# A nanobody against Snakin-1, one design at a time

The starting design was a nanobody that lay against Snakin-1, a cysteine-rich plant peptide, using all three CDR loops and part of its framework.

Target sequence: MAGSEIGGTTAFCSGKCQVRCSKASIKDGCLKYCNICCKECKCVPPGTYGNKDQCPCYRDKVVKGTKKPKCP

Starting nanobody: QVQLVESGGGLVQAGGSLRLSCAASGRTSSIYLTGWFRQAPGKERDIVAAIYIKSGETYYADSVKGRFTISRDNAKNTVYLQMNSLKPEDTAVYYCNANSGSPSSGGATSSWGQGTQVTVSS

The two are predicted to dock like this:
Amino acid sequence: MAGSEIGGTTAFCSGKCQVRCSKASIKDGCLKYCNICCKECKCVPPGTYGNKDQCPCYRDKVVKGTKKPKCP
Amino acid sequence: QVQLVESGGGLVQAGGSLRLSCAASGRTSSIYLTGWFRQAPGKERDIVAAIYIKSGETYYADSVKGRFTISRDNAKNTVYLQMNSLKPEDTAVYYCNANSGSPSSGGATSSWGQGTQVTVSS
């Protein structure tokens, strides 16, 4: 059951992304990409910003065709 | 490759306590999240708690907040779940889980233990 590991569950990702995006100016966009990245990386950095070294996969994702970070 | 072994399960009366351990071996340096899931008969496996390896920040399911504490001993590559004020609804097989970086896929890899039974009698 691939969706049952840490970071693969809706409860973990949704909960962590709510915190991560709580201070975002565009909350819906933040939540969308945070959840996509959480599902792919099985991790969301703690706090509202920074700490991306704790989730290397999340830290390193970029928007296709750019060097812009994909994950908030 | 990461191998996880759980221990510490057993039979306990409601209101009692148990401490579960999860020992990790193999390529443990790439682990960035470790935690616990549980599965009761006929139910899906649900997350219980998780801990970030670097910061020590924790996550708890609402059903266990205030009763369970996750912790880690970095020197021993071991994660613990202290379960207090146990209820019959906590009866389940408890599984350790660890998420690691995966250089070949650019994503993440998940490892699971074999599980340890916790039975809480009333």

Numbering runs sequentially along each chain, without an antibody scheme. The binder's framework residues F37, I47 and W112 gathered around the target's N-terminal loop, near I6. CDR1 and CDR3 met the target around C41 to C43, while CDR2 reached its K16, V44, P46 and Q54.

All structures and outcomes here are computed predictions, and real binding may differ. Mutations always refer to the binder, and each design was compared with the template, the best design up to that point.

## CDR3 and the edge of CDR2

The first design combined N99P and A108G. N99 had hydrogen-bonded to the backbone of target I6 and K42, and A108 had rested against target C41 and K42. The pair came out ahead in the prediction and became the template. In a shifted pose, P99 still touched K42, G108 had no stable partner, and binder I47 and G101 gained backbone hydrogen bonds to target G8 and C57. Proline's stiffness and glycine's freedom may together have reshaped the loop.

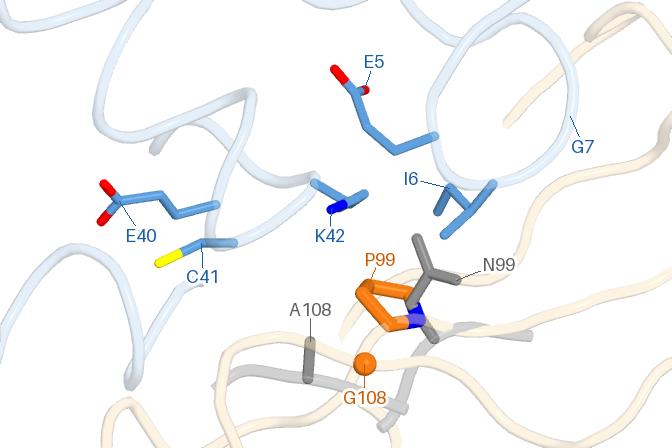
N99P and A108G near target I6, C41 and K42, with old side chains gray, new ones orange and target residues blue. Dashes in these pictures mark polar contacts in a single prediction; the description keeps to bonds found in a majority of the models.

Next came P99Y and S100M, where P99 lay against target K42 and S100 only grazed target C41 and C57. This was predicted to be severely damaging, and the template stayed. The model could not place the binder reliably; two bulky side chains may have crowded the loop.

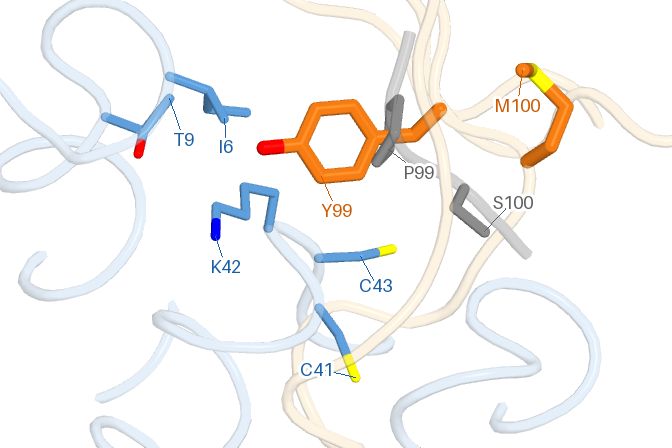
P99Y and S100M laid onto the template's pose, near target C41, K42 and C43.

S55V replaced a serine hydrogen-bonded to target Q54, and T109Y a threonine with no lasting target contact. By the model, this design was far more likely to bind, and both mutations were carried forward. V55 packed against Q54, while Y109 reached target I6 and K42. Binder F37 and R45 also gained contact with I6. A tyrosine ring suits both isoleucine and the hydrocarbon stem of lysine, although the valine may have shared in the gain.

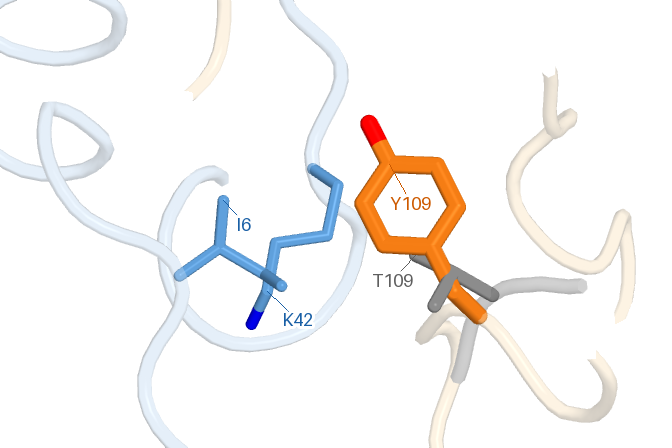
T109Y with target I6 and K42.

## CDR1 and its partners

Y32A and Y109P replaced two rings, one lying on target D53, Q54 and P56, the other on target I6 and K42. The design fell far behind in the prediction. A32 kept only Q54, P109 merely brushed target M1, and the backbone bond to target C57 disappeared. The smaller residues probably left too much surface uncovered.

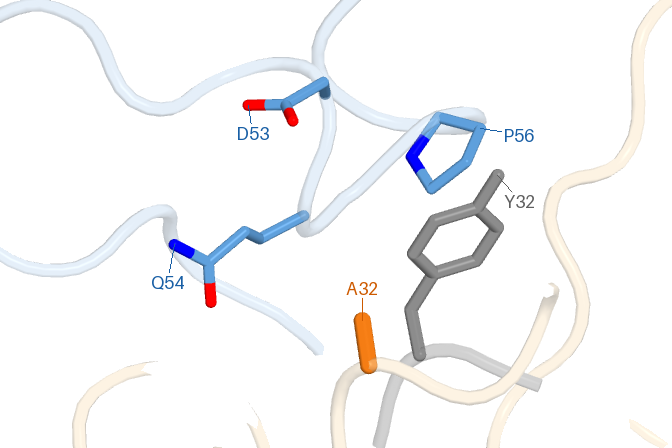
Y32A with target D53, Q54 and P56.

L33G was paired with G108S. L33 had packed against target C43, and G108 had skimmed target E40 and K42. The model rated this design much less likely to bind. With no dependable pose, the reason was uncertain, though glycine would forfeit the leucine's hydrophobic contact.

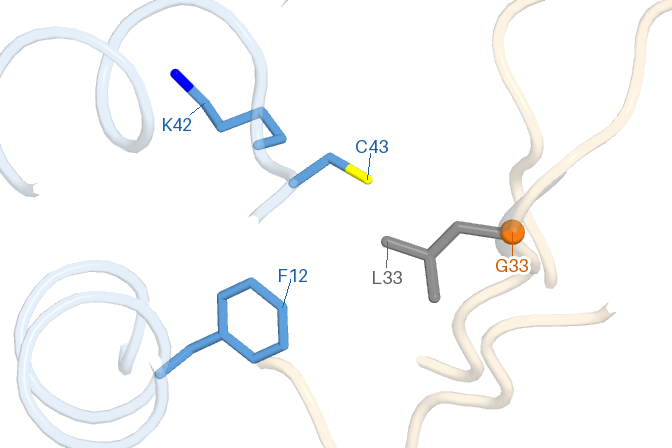
L33G laid onto the template's pose, near target F12, K42 and C43.

Another design took the same leucine off target C43, combining L33G with K54G at a lysine that hardly reached target Q54. Again the prediction was heavily damaging. The binder settled in a different pose, with the G33 backbone bonded to target Q18 and G54 making no consistent contact. The shared mutation suggested that L33 helped to seat the binder.

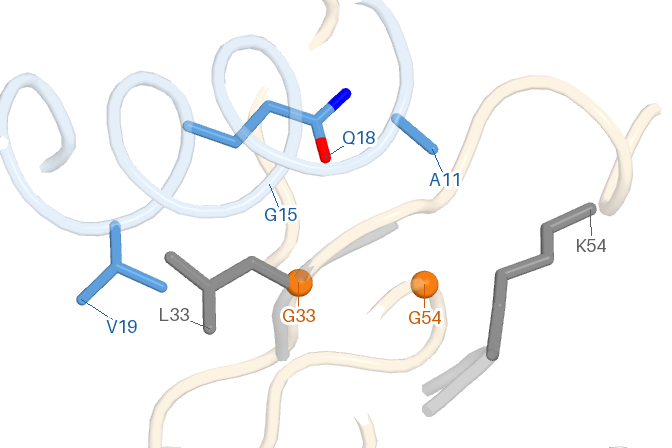
L33G and K54G near target A11, G15, Q18 and V19, with the old binder laid onto the new pose.

P103V changed a CDR3 proline resting on target C57, D60 and K61, and G107S a glycine loosely near target E40, C41 and C57. The pair was predicted to be tolerated, with about the same standing, and the template remained. V103 kept only D60, S107 had no regular partner, and the backbone bond to C57 was lost. These peripheral contacts appeared dispensable here.

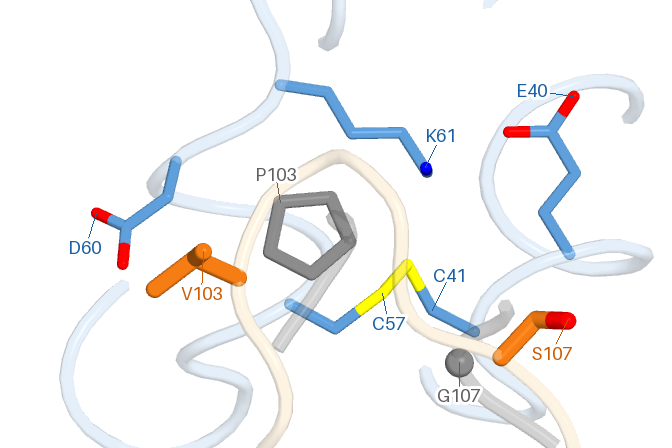
P103V and G107S with target E40, C41, C57, D60 and K61.

L33M and G101Y altered the leucine on target C43 and the glycine whose backbone bonded to target C57. They came out behind in the prediction. M33 touched target F12 as well as C43, and Y101 packed against C57 and hydrogen-bonded to target D60. The backbone bond and the packing of binder P103 were lost, however, so the new contacts may simply have displaced better ones.

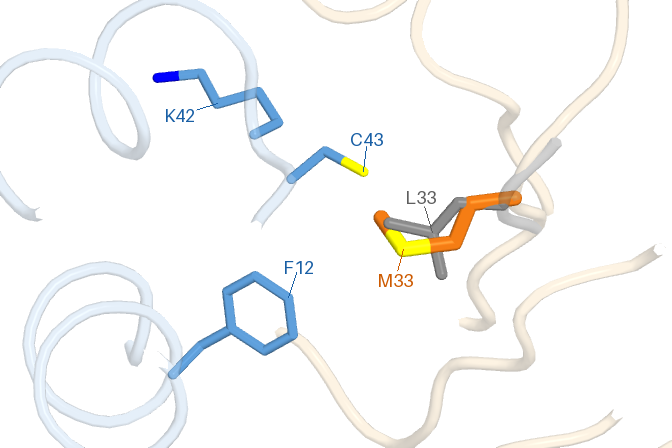
L33M with target F12, K42 and C43.

With L33R and Y109S, the side chains on target C43 and on target I6 and K42 both became more polar. Binding was far less likely, by the model, which found no trustworthy pose. Arginine plausibly brought charge into a nonpolar spot, while serine was too short to replace a ring.

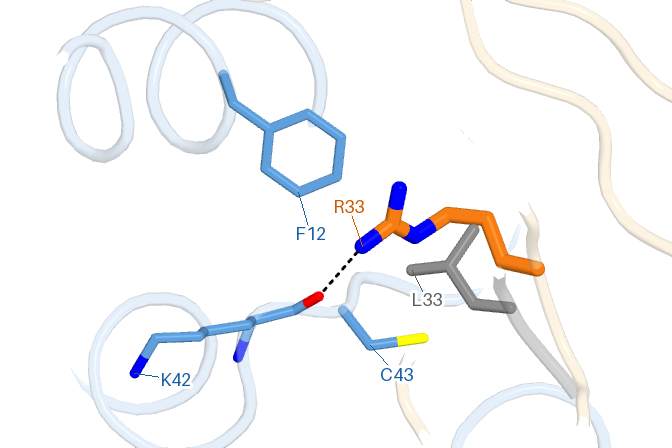
L33R with target F12, K42 and C43.

Y32G and Y109T revisited the tyrosines covering target D53, Q54 and P56, and target I6 and K42. The prediction put this design well behind. The pose shifted, G32 scarcely met Q54, and T109 held no steady contact. Binder P99 and P103 also lost packing, suggesting that one or both rings supported the wider interface.

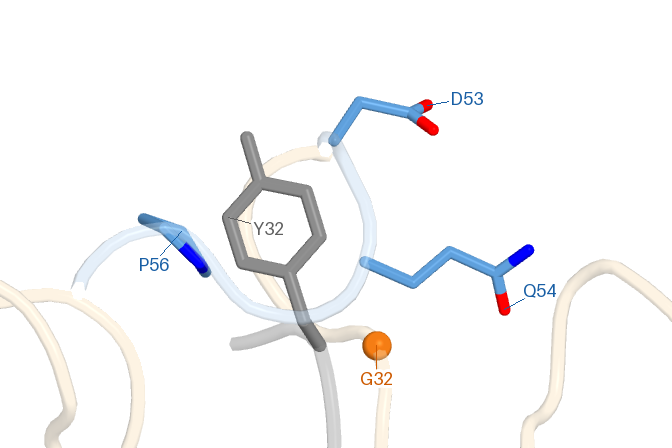
Y32G with target D53, Q54 and P56.

## The CDR2 face and the CDR3 loop

Y52E was combined with G106S. Y52 had hydrogen-bonded to the backbone of target V44 and lain against target P46, whereas G106 barely approached target E40. The change was predicted to be very damaging. No convincing pose emerged; a charged carboxylate was probably a poor substitute for a ring against proline.

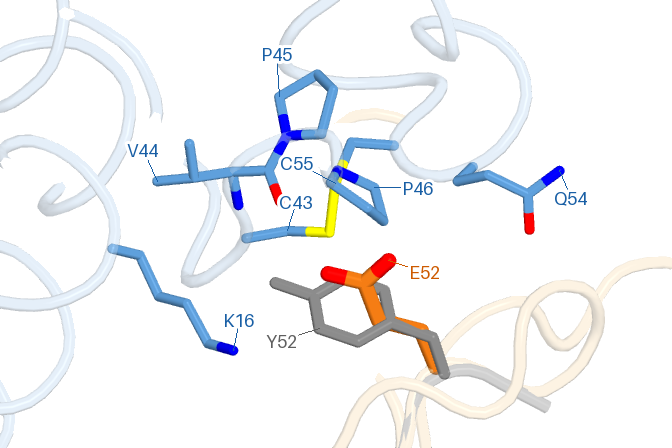
Y52E laid onto the template's pose, near target C43, V44 and P46.

G101N and G107N replaced the glycine bonded to the backbone of target C57 and the one loosely near target E40, C41 and C57. This pair was predicted to be advantageous and became the new template. N101 preserved the backbone bond and added packing against target P56, while N107 only grazed target S4 and K42. Asparagine can adopt some backbone shapes typical of glycine, which may have let it add contact without disturbing the loop. Neither mutation was tested alone.

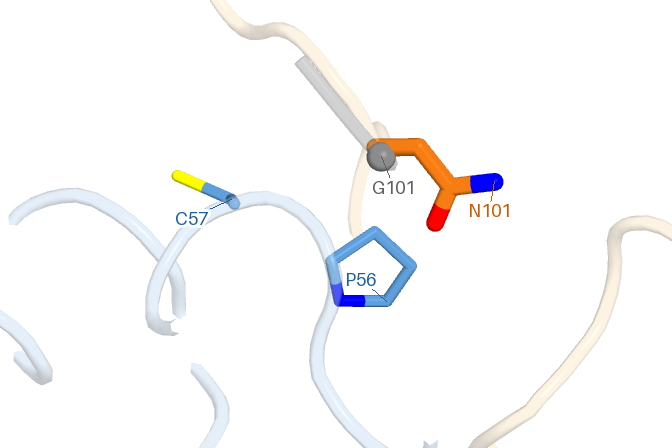
G101N with target P56 and C57.

Y32A, at the ring on target D53, Q54 and P56, was then joined by Y109E, at the ring on target I6 and K42. The design landed far behind in the prediction. A32 retained only Q54, and binder N101 lost its bond to target C57. E109 formed no lasting contact despite the nearby lysine, so opposite charge was apparently not enough.

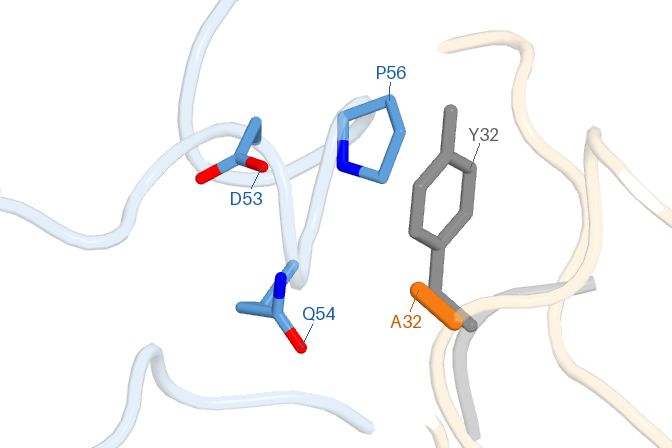
Y32A beside target D53, Q54 and P56.

Y52F and Y59W changed the tyrosine on target V44 and P46 and the one on target F12 and K16. The model found them tolerated, roughly level with the template, which was kept. F52 lost the hydrogen bond to V44 but packed against target C43, P46, Q54 and C55. W59 kept both partners and added target A11. At position 52, the ring seemed to matter more than the hydroxyl.

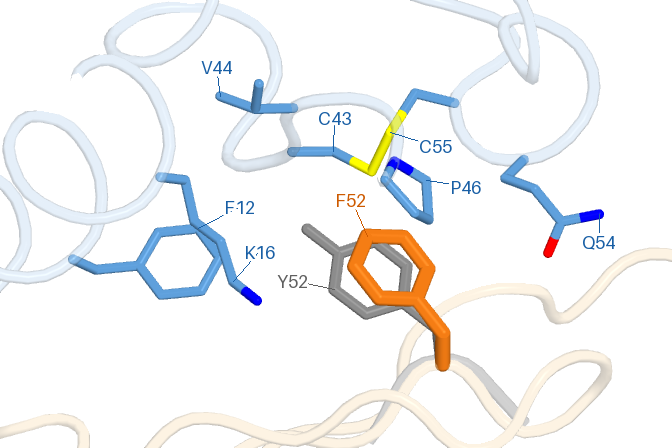
Y52F with target C43, V44, P46, Q54 and C55.

V55L and Y59L put leucines in place of the valine on target Q54 and the tyrosine on target F12 and K16. This design was much less likely to bind, by the model. Its placement was unreliable, but position 59 may have needed a flat ring, or leucine may have been too long at 55.

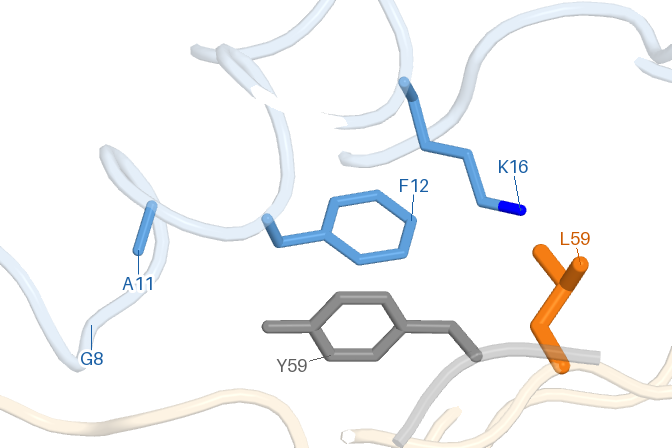
Y59L with target A11, F12 and K16.

## Around the target's C43 and Q54

L33F enlarged the residue on target C43, and P103A trimmed the one on target C57. Together they were predicted to be strongly damaging, and the binder could not be placed with confidence. Since valine had been tolerated at 103, poor fit of the rigid ring at 33 was the likelier, though unproven, explanation.

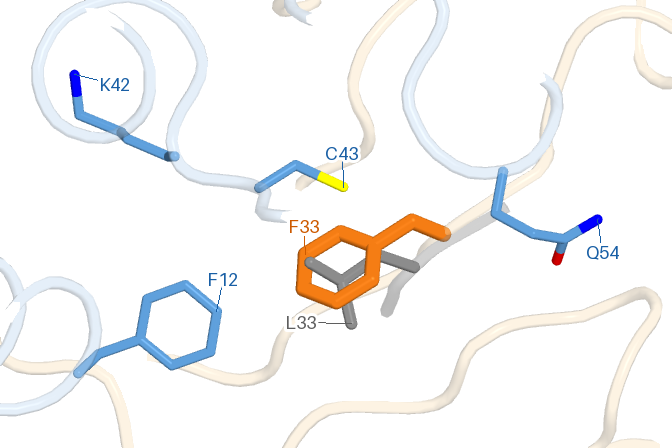
L33F with target F12, K42, C43 and Q54.

Y32A shortened the side chain spanning target D53, Q54 and P56, this time alongside K54E, which reversed a charge only lightly touching target Q54. The prediction left the design far behind. The pose moved, A32 held only Q54, and E54 remained marginal. With Y109 intact, this pointed more toward Y32, although repulsion between E54 and target D53 could also have contributed.

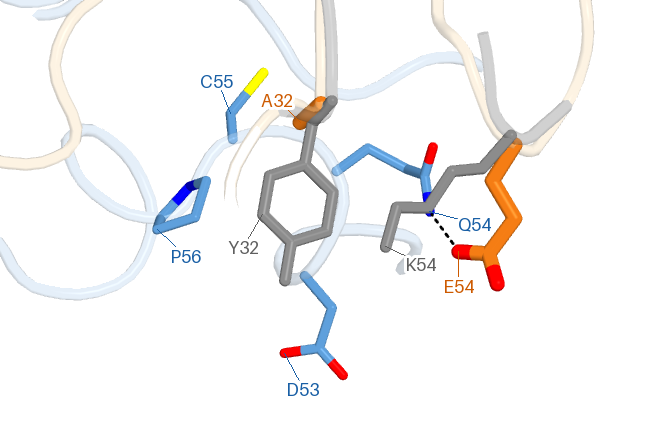
Y32A and K54E with target D53, Q54, C55 and P56.

Y52G removed the ring on target V44 and P46, while N107L changed a residue just brushing target S4 and K42. Predicted binding became far less likely. No reliable pose was found, consistent with a need for an aromatic residue at 52.

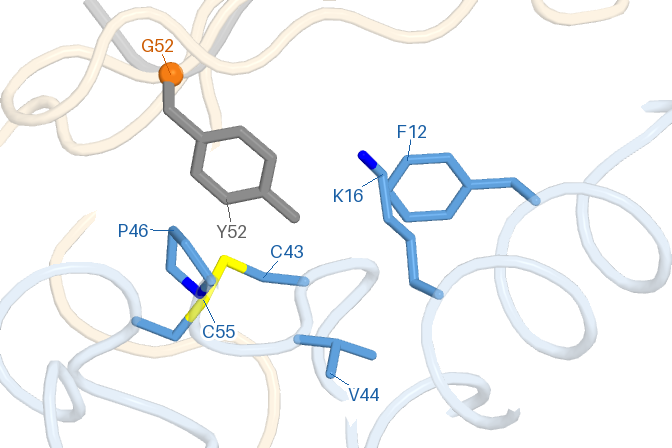
Y52G laid onto the template's pose, near target C43, V44 and P46.

P99K and Y109F altered the proline against target K42 and the tyrosine against target I6 and K42. The pair came out far behind in the prediction. K99 still touched K42, but F109 had no stable contact, and binder N101 lost its bond to target C57. Like charges, a looser loop or the missing hydroxyl could each have been responsible.

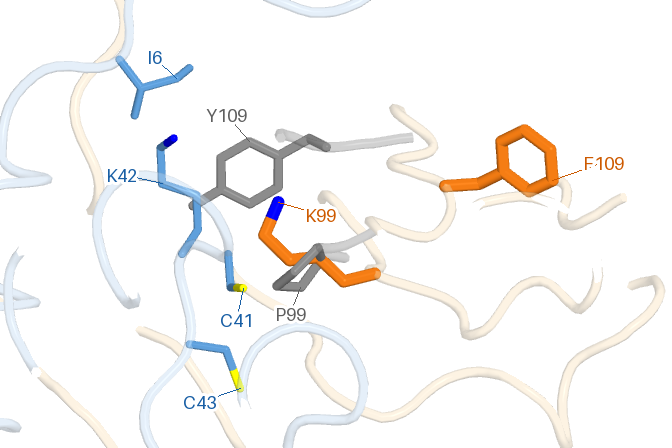
P99K and Y109F with target I6, C41, K42 and C43.

## What the target asks of a binder

The best design carried S55V, N99P, G101N, G107N, A108G and T109Y. It came out far ahead of the start in the prediction, with a confidently modelled interface.

Final nanobody: QVQLVESGGGLVQAGGSLRLSCAASGRTSSIYLTGWFRQAPGKERDIVAAIYIKVGETYYADSVKGRFTISRDNAKNTVYLQMNSLKPEDTAVYYCNAPSNSPSSGNGYSSWGQGTQVTVSS

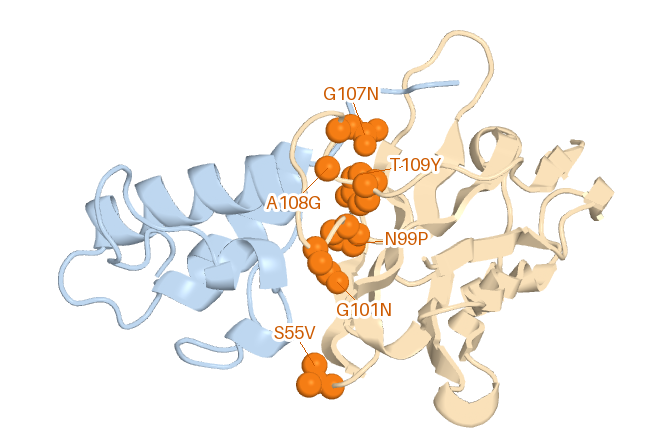
The final complex, with the target pale blue, the binder pale orange and side chains differing from the start as orange spheres.

The predictions favored aromatic cover at four binder positions: Y32 on target D53, Q54 and P56; Y109 on target I6 and K42; tyrosine or phenylalanine at 52 on target P46; and tyrosine or tryptophan at 59 on target F12 and K16. They also favored leucine at 33 against target C43, valine at 55 against target Q54, proline at 99, and asparagine at 101 with its backbone bonded to target C57. Binder F37, R45 and W112 surrounded target I6, and binder E57 formed a salt bridge with target K16, though these were never varied.

Because mutations came in pairs, single-position preferences remained inferences. On that evidence, the model favored avoiding small or charged replacements for the rings, any tested substitute for L33, and tyrosine or lysine at 99.